# Fitting a nanobody to a bacterial beta-helix domain

A tryptophan lies in a helical stretch of the target site, with aspartates nearby in the sequence and a methionine, an isoleucine and a phenylalanine just beyond it. The target is the MannoseP isomerase/GMP-like beta-helix domain-containing protein of an Atribacteria bacterium, possibly represented here by a single domain. The binder is a nanobody of 118 residues. All structures and effects on binding described here came from computer prediction, not laboratory measurement.

Target sequence: MEKVSNRLVVKGDFSWDDIGSWTSMERIFPQDKDGNVVQGGHEGVDTKKCVIVNDEGLIVTIGLSDLVIVSSGDIKLIYPKKREGDLKKIIKSIANNEKYKKYL

Starting nanobody: QVQLVESGGGLVQAGGSLRLSCAASGSGIEIDIMGWYRQAPGKQRDFLAVIWKSGRTYYADSVKGRFTISRDNAKNTAYLQMNSLKVEDTAVYYCAAVLADPDNPLYWGQGTQVTVSS

A model of the two together, with the target as the first chain:
Amino acid sequence: MEKVSNRLVVKGDFSWDDIGSWTSMERIFPQDKDGNVVQGGHEGVDTKKCVIVNDEGLIVTIGLSDLVIVSSGDIKLIYPKKREGDLKKIIKSIANNEKYKKYL
Amino acid sequence: QVQLVESGGGLVQAGGSLRLSCAASGSGIEIDIMGWYRQAPGKQRDFLAVIWKSGRTYYADSVKGRFTISRDNAKNTAYLQMNSLKVEDTAVYYCAAVLADPDNPLYWGQGTQVTVSS
């Protein structure tokens, strides 16, 4: 995904190898006044302590807290931060679903 | 514990290029995210770029297109290629790292000076 100088910066594709890393962003990025870490387009009302990563378009949140919200490619991933350890369960579920395993 | 050591700083003329390196060392560490920040005298520390273990990157708008972050996971080393340098890029450049284990703090290197002359 890395590009040399003088070319377009390529947006990162969603990677299931990034699971377990989303809450790590809170440790390396500054948080805004509401405790959010936001990358990409976002507007919120009463949105606090969230990690929001948006490749394209706009994510809107109202009255949400303590979530990871990731929109990357065809994947929308939303979960409470303290449930990040459970993400492997959803990967297994998707792998066993003929309709959705193409998203792996 | 983790130690981060930056290298590659120095004096360069405007329009030039530099490549910074940050080697992370420590027993049994798994580094999740590595990044680069900088701080000019009298200014706050500014975010520049991060790279995830997967290779995903994210850049501050101020350096997008000029700076490229990369990493070698086998060496636990991150790199920052800086092109088209401007006098305004003069700063101490810091490496940062976050371990996969969330009980660990954000780690910082001691910094390397980059000076861009006109």

Residues are numbered sequentially along each chain, not by an antibody scheme. At the start, the nanobody's CDR1 loop lay against the target's Ser21, Ser24, Met25 and Ile28, CDR2 reached from Asp18 to Phe29, and CDR3 met Arg27 and Ile28. Each trial altered the best design so far, called the template, and was compared with it.

## Trial 1: D32N, G35R and L99S

Introducing D32N, G35R and L99S into the binder sharply lowered its predicted affinity. In the template, Asp32 of CDR1 hydrogen-bonded to the target's Ser21 and Ser24, Gly35 grazed Ile28, and the backbone of Leu99 in CDR3 bonded to Arg27. The variant could not be placed reliably, so its contacts were unknown. Arginine may have been too large for the glycine's position, but no change was tested alone.

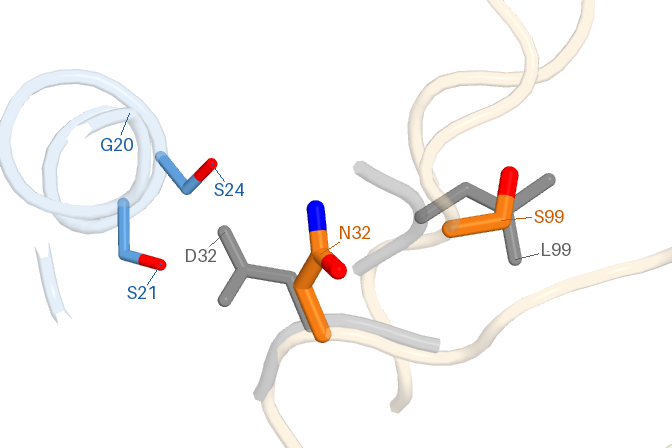
D32N and L99S are shown with the variant laid onto the earlier pose, old side chains gray, new ones orange, and the target's Gly20, Ser21 and Ser24 blue. Here and below, any dashes link polar atoms that lie close in one sampled model; the text follows the consensus of the predictions, so the two can differ.

## Trial 2: D32L, W52L and N104D

The D32L, W52L and N104D variant was predicted to bind more strongly, and it became the template. Leu32 gave up the aspartate's hydrogen bonds and only brushed the target's Gly20, Ser21 and Ser24. In CDR2, Trp52 had rested on Asp18 and Met25, whereas the smaller Leu52 met Asp18 and Trp22. Position 104 in CDR3 kept its backbone bond to Arg27.

The binder's Ser54 also gained a backbone bond to Asp18, while its Arg56 gained a salt bridge with Asp55 and a hydrogen bond to Ser72. CDR2 may have settled more closely, though the credit belonged to the changes as a group.

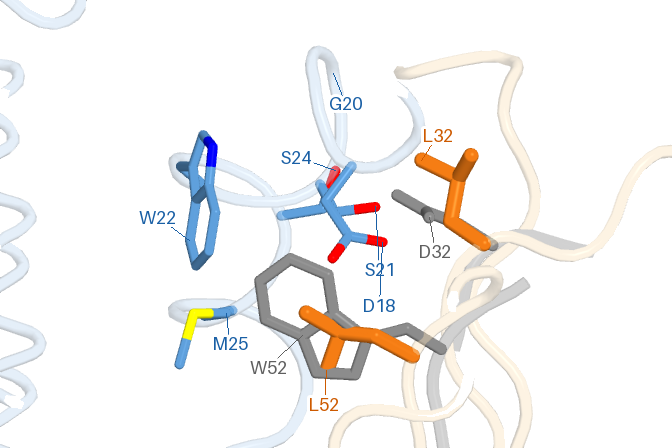
W52L and D32L are shown with the target's Asp18, Ser21, Trp22, Ser24 and Met25.

## Trial 3: T57A

Against the target, T57A made for a better binder in the prediction and was carried forward. Neither threonine nor alanine at this CDR2 position touched the target consistently, and the binder lost packing from Ile33 to Ser21 and from Tyr37 to Ile28. The contacts did not explain the gain.

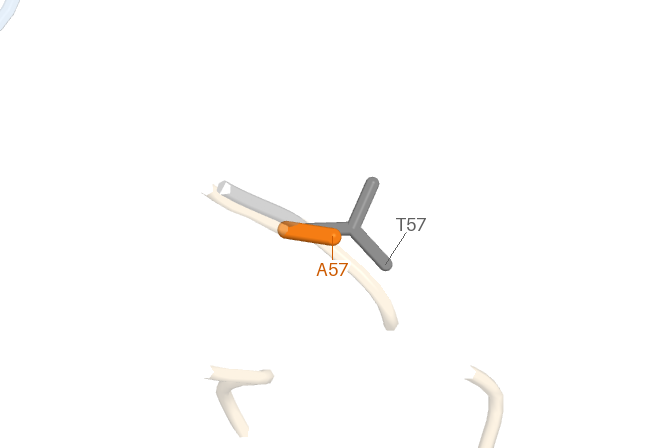
T57A is shown with no target residue near enough to be drawn.

## Trial 4: A96I

Introducing A96I lowered the predicted affinity. At the base of CDR3, isoleucine made only the same glancing contact with the target's Ile28 as alanine had. The binder's Phe47 gained packing on Ile28, but Leu32 left Ser21, and Ile33 traded Ser24 and Met25 for Ser21. The branched side chain may have nudged CDR1 out of place.

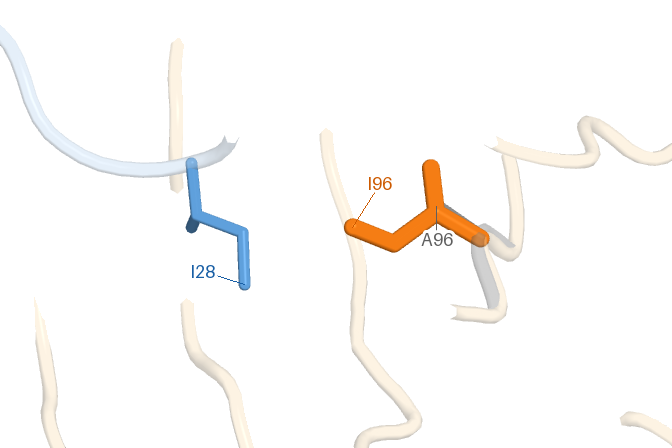
A96I is shown beside the target's Ile28, with the old binder laid onto the new pose.

## Trial 5: Y59N, L99A and D104G

The Y59N, L99A and D104G variant was expected to bind on par with the template, which was retained. Position 59 in CDR2 had no lasting target contact before or after. Ala99 and Gly104 both preserved their bonds to the target's Arg27, understandably, since these came from the backbone. The binder's Ala96 gained packing on Ile28 while its Tyr58 lost Phe29.

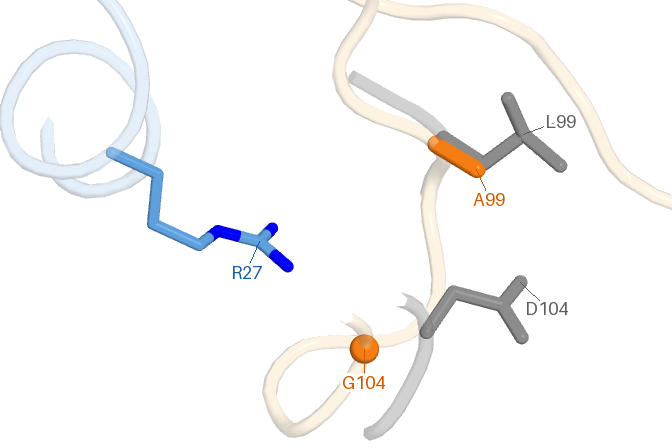
L99A and D104G are shown with the target's Arg27.

## Trial 6: L52N

Against the target, L52N made for a far worse binder in the prediction. Asparagine, similar in size to leucine but polar, formed a hydrogen bond to the target's Asp18 and lost the packing on Trp22. A bond that water could equally supply was probably poor compensation for nonpolar contact with the indole ring.

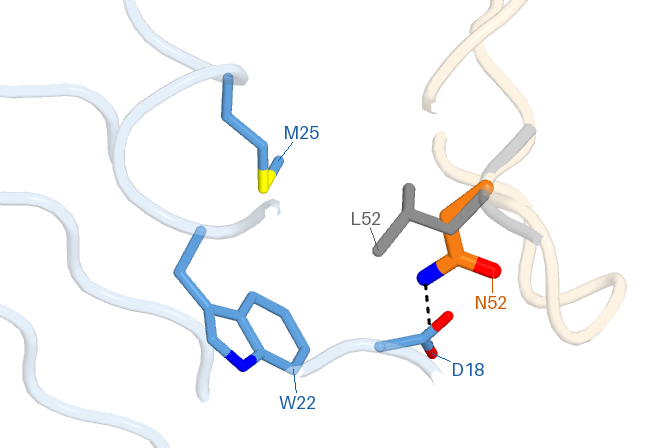
L52N is shown with the target's Asp18, Trp22 and Met25.

## Trial 7: R56K

Introducing R56K left the predicted affinity about the same, and arginine stayed. In CDR2, Arg56 had packed on the target's Trp22, hydrogen-bonded to Ser72 and the Asp13 backbone, and formed a salt bridge with Asp55. Lysine kept only the salt bridge, suggesting that positive charge mattered more than those additional contacts.

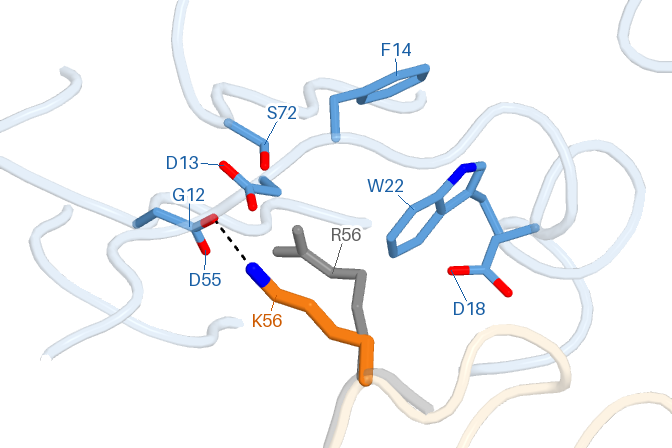
R56K is shown with the target's Asp13, Trp22, Asp55 and Ser72.

## Trial 8: Y58F

The Y58F variant was predicted to bind more strongly and became the template. Tyr58 in CDR2 had lain against the target's Met25, Phe29, Gln39 and Val53. Phenylalanine kept these partners and added Trp22, although the binder's Arg56 lost its bond to the Asp13 backbone. This largely nonpolar patch probably favored a side chain without a hydroxyl to bury.

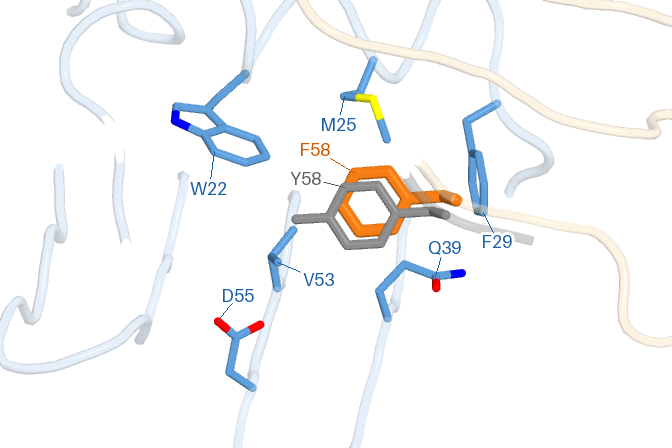
Y58F is shown with the target's Trp22, Met25, Phe29, Gln39 and Val53.

## Trial 9: L52I, F58Y and L99I

Against the target, L52I, F58Y and L99I made for a much poorer binder in the prediction. Ile52 retained the target's Asp18 and Trp22 and added Ser21, Tyr58 lost Trp22, and Ile99 kept the backbone bond to Arg27. The binder's Leu32 and Val50 lost packing on Ser21 and Met25, respectively. Restoring the hydroxyl likely contributed, given trial 8, but either isoleucine could also have fitted badly.

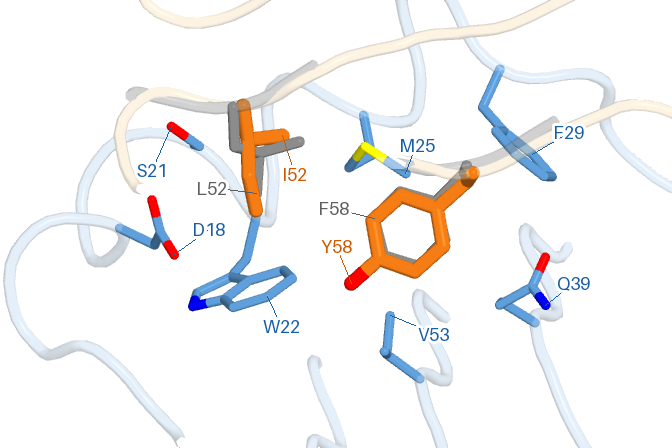
F58Y and L52I are shown with the target's Asp18, Ser21, Trp22, Met25 and Phe29.

## Trial 10: K53R

Introducing K53R kept the predicted affinity near that of the template, so lysine remained. Lys53 in CDR2 had bonded through its backbone to the target's Asp18, whereas arginine bonded to the backbone of Asp17. With the charge conserved, one polar contact apparently stood in for another.

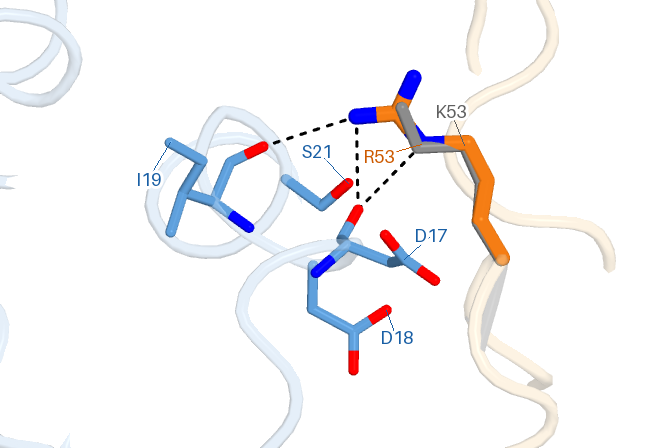
K53R is shown with the target's Asp17 and Asp18.

## Trial 11: I29V, M34F and L52R

The I29V, M34F and L52R variant was expected to bind far more weakly than the template. In CDR1, position 29 still had no regular target contact, and position 34 still only skimmed Ile28. Arg52 extended leucine's reach to Met25 and hydrogen-bonded to Gln39, but the binder's Phe58 lost Trp22 and Met25, and Val50 also lost Met25. A long, charged side chain may have disrupted this nonpolar cluster, although its effect was not isolated.

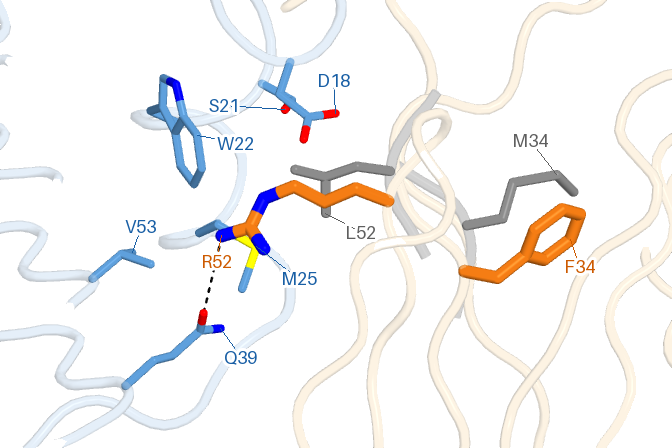
L52R and M34F are shown with the target's Asp18, Trp22, Met25 and Gln39.

## Trial 12: G35A

Against the target, G35A made for an essentially unchanged binder in the prediction and was not kept. The added methyl group turned a marginal contact with the target's Ile28 into packing, and the binder's Phe47 also reached Ile28. However, Val50 lost Phe29, and both Val98 and Leu99 lost contact with Arg27. Gains and losses seemed to cancel.

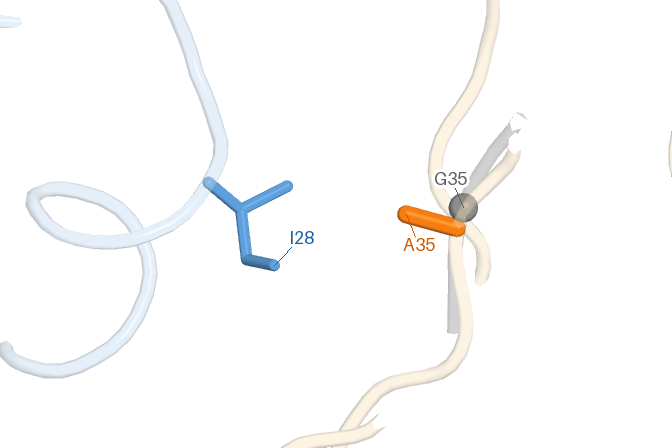
G35A is shown with the target's Ile28.

## Trial 13: L32G, G35Q and P102W

Introducing L32G, G35Q and P102W greatly reduced the predicted affinity. Gly32 lost leucine's packing on the target's Ser21, while Gln35 pressed on Ile28. In CDR3, Pro102 had only grazed Arg27, but tryptophan packed on Ile19, Gly20 and Glu84 and bonded to the Ile19 backbone. The binder shifted, its Ile33 leaving Ser24 and Met25 and its Tyr37 losing a bond to the Ile28 backbone. The new contacts apparently could not repay that displacement, whichever change caused it.

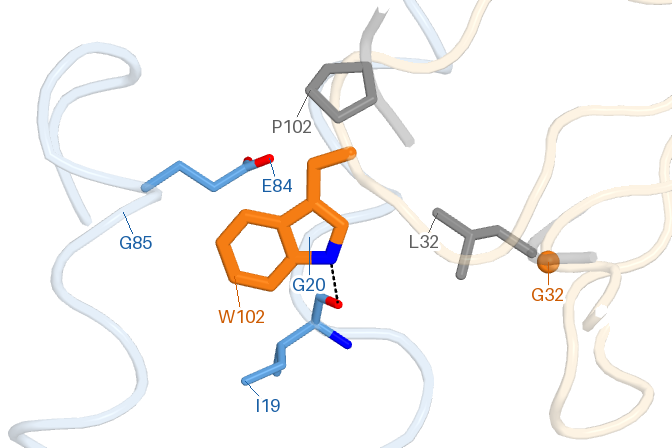
P102W and L32G are shown with the target's Ile19, Gly20 and Glu84, the old binder laid onto the new pose.

## Trial 14: F58L

The F58L variant was predicted to bind about as well as the template, which kept phenylalanine. Leucine held the target's Phe29, Gln39 and Val53 but no longer reached Trp22 or Met25. The advantage over tyrosine in trial 8 therefore probably reflected a wholly nonpolar side chain more than the added Trp22 contact.

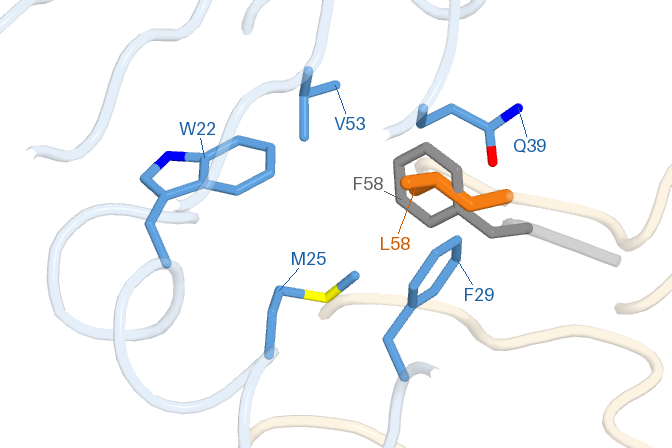
F58L is shown with the target's Trp22, Met25, Phe29, Gln39 and Val53.

## Trial 15: R56L, V98A and D104S

Against the target, R56L, V98A and D104S made for a much weaker binder in the prediction. Leu56 packed on the target's Gly12 and Trp22 but gave up the links to Asp55 and Ser72. In CDR3, Ala98 scarcely reached Arg27 and Ile28, on which valine had packed, while Ser104 added a hydrogen bond to Arg27. The binder moved on the target. Lost charge and lost packing were both plausible causes.

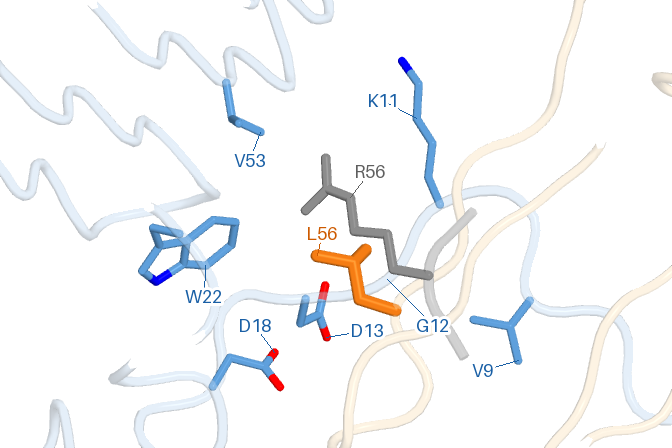
R56L is shown with the target's Gly12, Asp13, Asp18 and Trp22.

## Trial 16: D104L

Introducing D104L left the predicted affinity much as it was, and aspartate stayed. Leucine made the same backbone bond to the target's Arg27. As in trial 5, the negative charge appeared dispensable despite the neighboring arginine.

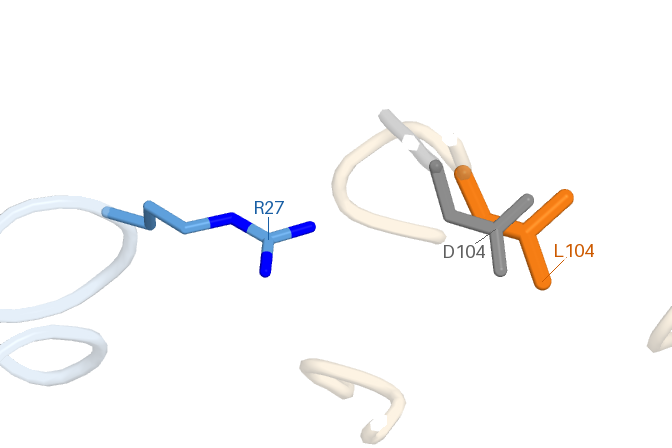
D104L is shown with the target's Arg27.

## Trial 17: S54R

The S54R variant was expected to bind far more weakly than the template. Ser54 in CDR2 had held the target's Asp18 through both its side chain and its backbone. Arginine lost these bonds, instead packing on Ser15, Asp17 and Asp18 and forming a salt bridge with Asp17, while the binder's Phe58 lost Trp22. A short, well-placed donor seemed to be worth more here than a flexible charge.

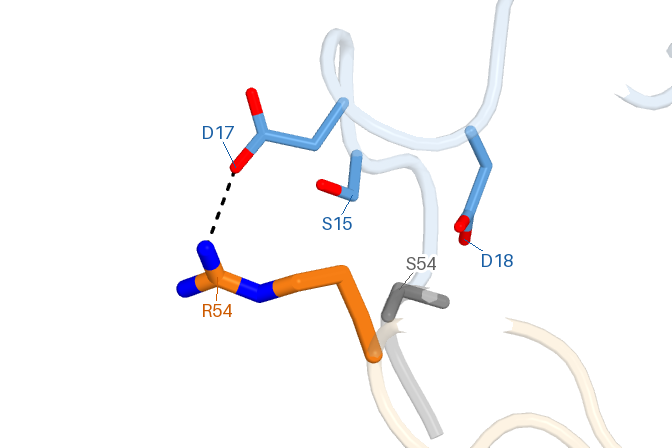
S54R is shown with the target's Ser15, Asp17 and Asp18.

## Trial 18: L52A

Against the target, L52A made for a far worse binder in the prediction. Alanine hardly reached the target's Asp18 and lost Trp22 altogether. The binder's Val50 also lost Met25, and Phe58 lost Trp22. Together with L52N, this suggested that the position needed bulk as well as nonpolar character.

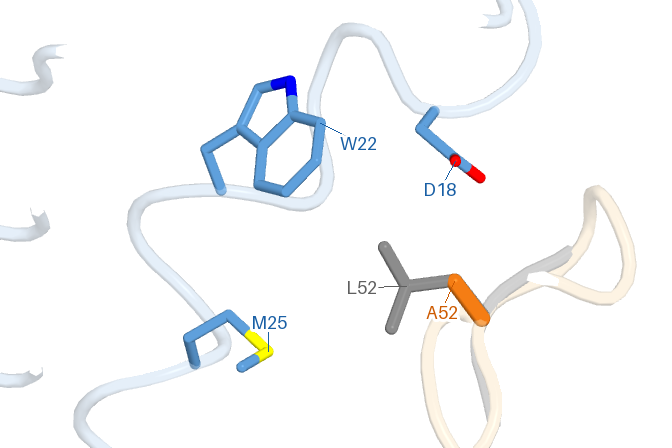
L52A is shown with the target's Asp18, Trp22 and Met25.

## What the target wants from a binder

The best design was that of trial 8, carrying D32L, W52L, T57A, Y58F and N104D. It was predicted to bind far better than the starting nanobody, with a confidently modelled interface.

Final nanobody: QVQLVESGGGLVQAGGSLRLSCAASGSGIEILIMGWYRQAPGKQRDFLAVILKSGRAFYADSVKGRFTISRDNAKNTAYLQMNSLKVEDTAVYYCAAVLADPDDPLYWGQGTQVTVSS

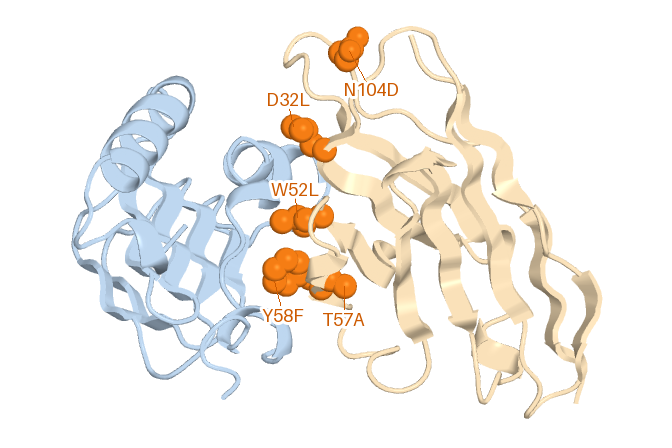
The final complex is shown with the target pale blue, the binder pale orange and the side chains that differ from the start as orange spheres.

The predictions favored nonpolar cover for the target's Trp22, Met25, Ile28 and Phe29. Leucine suited binder position 52, and phenylalanine or leucine suited 58. Ile33, Phe47, Val50, Val98 and Leu106 completed the packing, with Leu32 on Ser21 and Tyr37 bonded to the Ile28 backbone. Alanine was preferred to threonine at 57, for no evident reason.

Around this patch, the predictions favored serine at binder position 54 for the target's Asp18, and a positive side chain at 56 for Asp55. Positions 99 and 104 held Arg27 through their backbones and tolerated varied side chains.

The predictions argued against a polar or very small residue at 52, tyrosine at 58, arginine at 54 and isoleucine at 96. Large residues at 35 were also suspect, though they appeared only alongside other changes. New hydrogen bonds or salt bridges did not improve predicted binding when they came at the cost of packing on Trp22.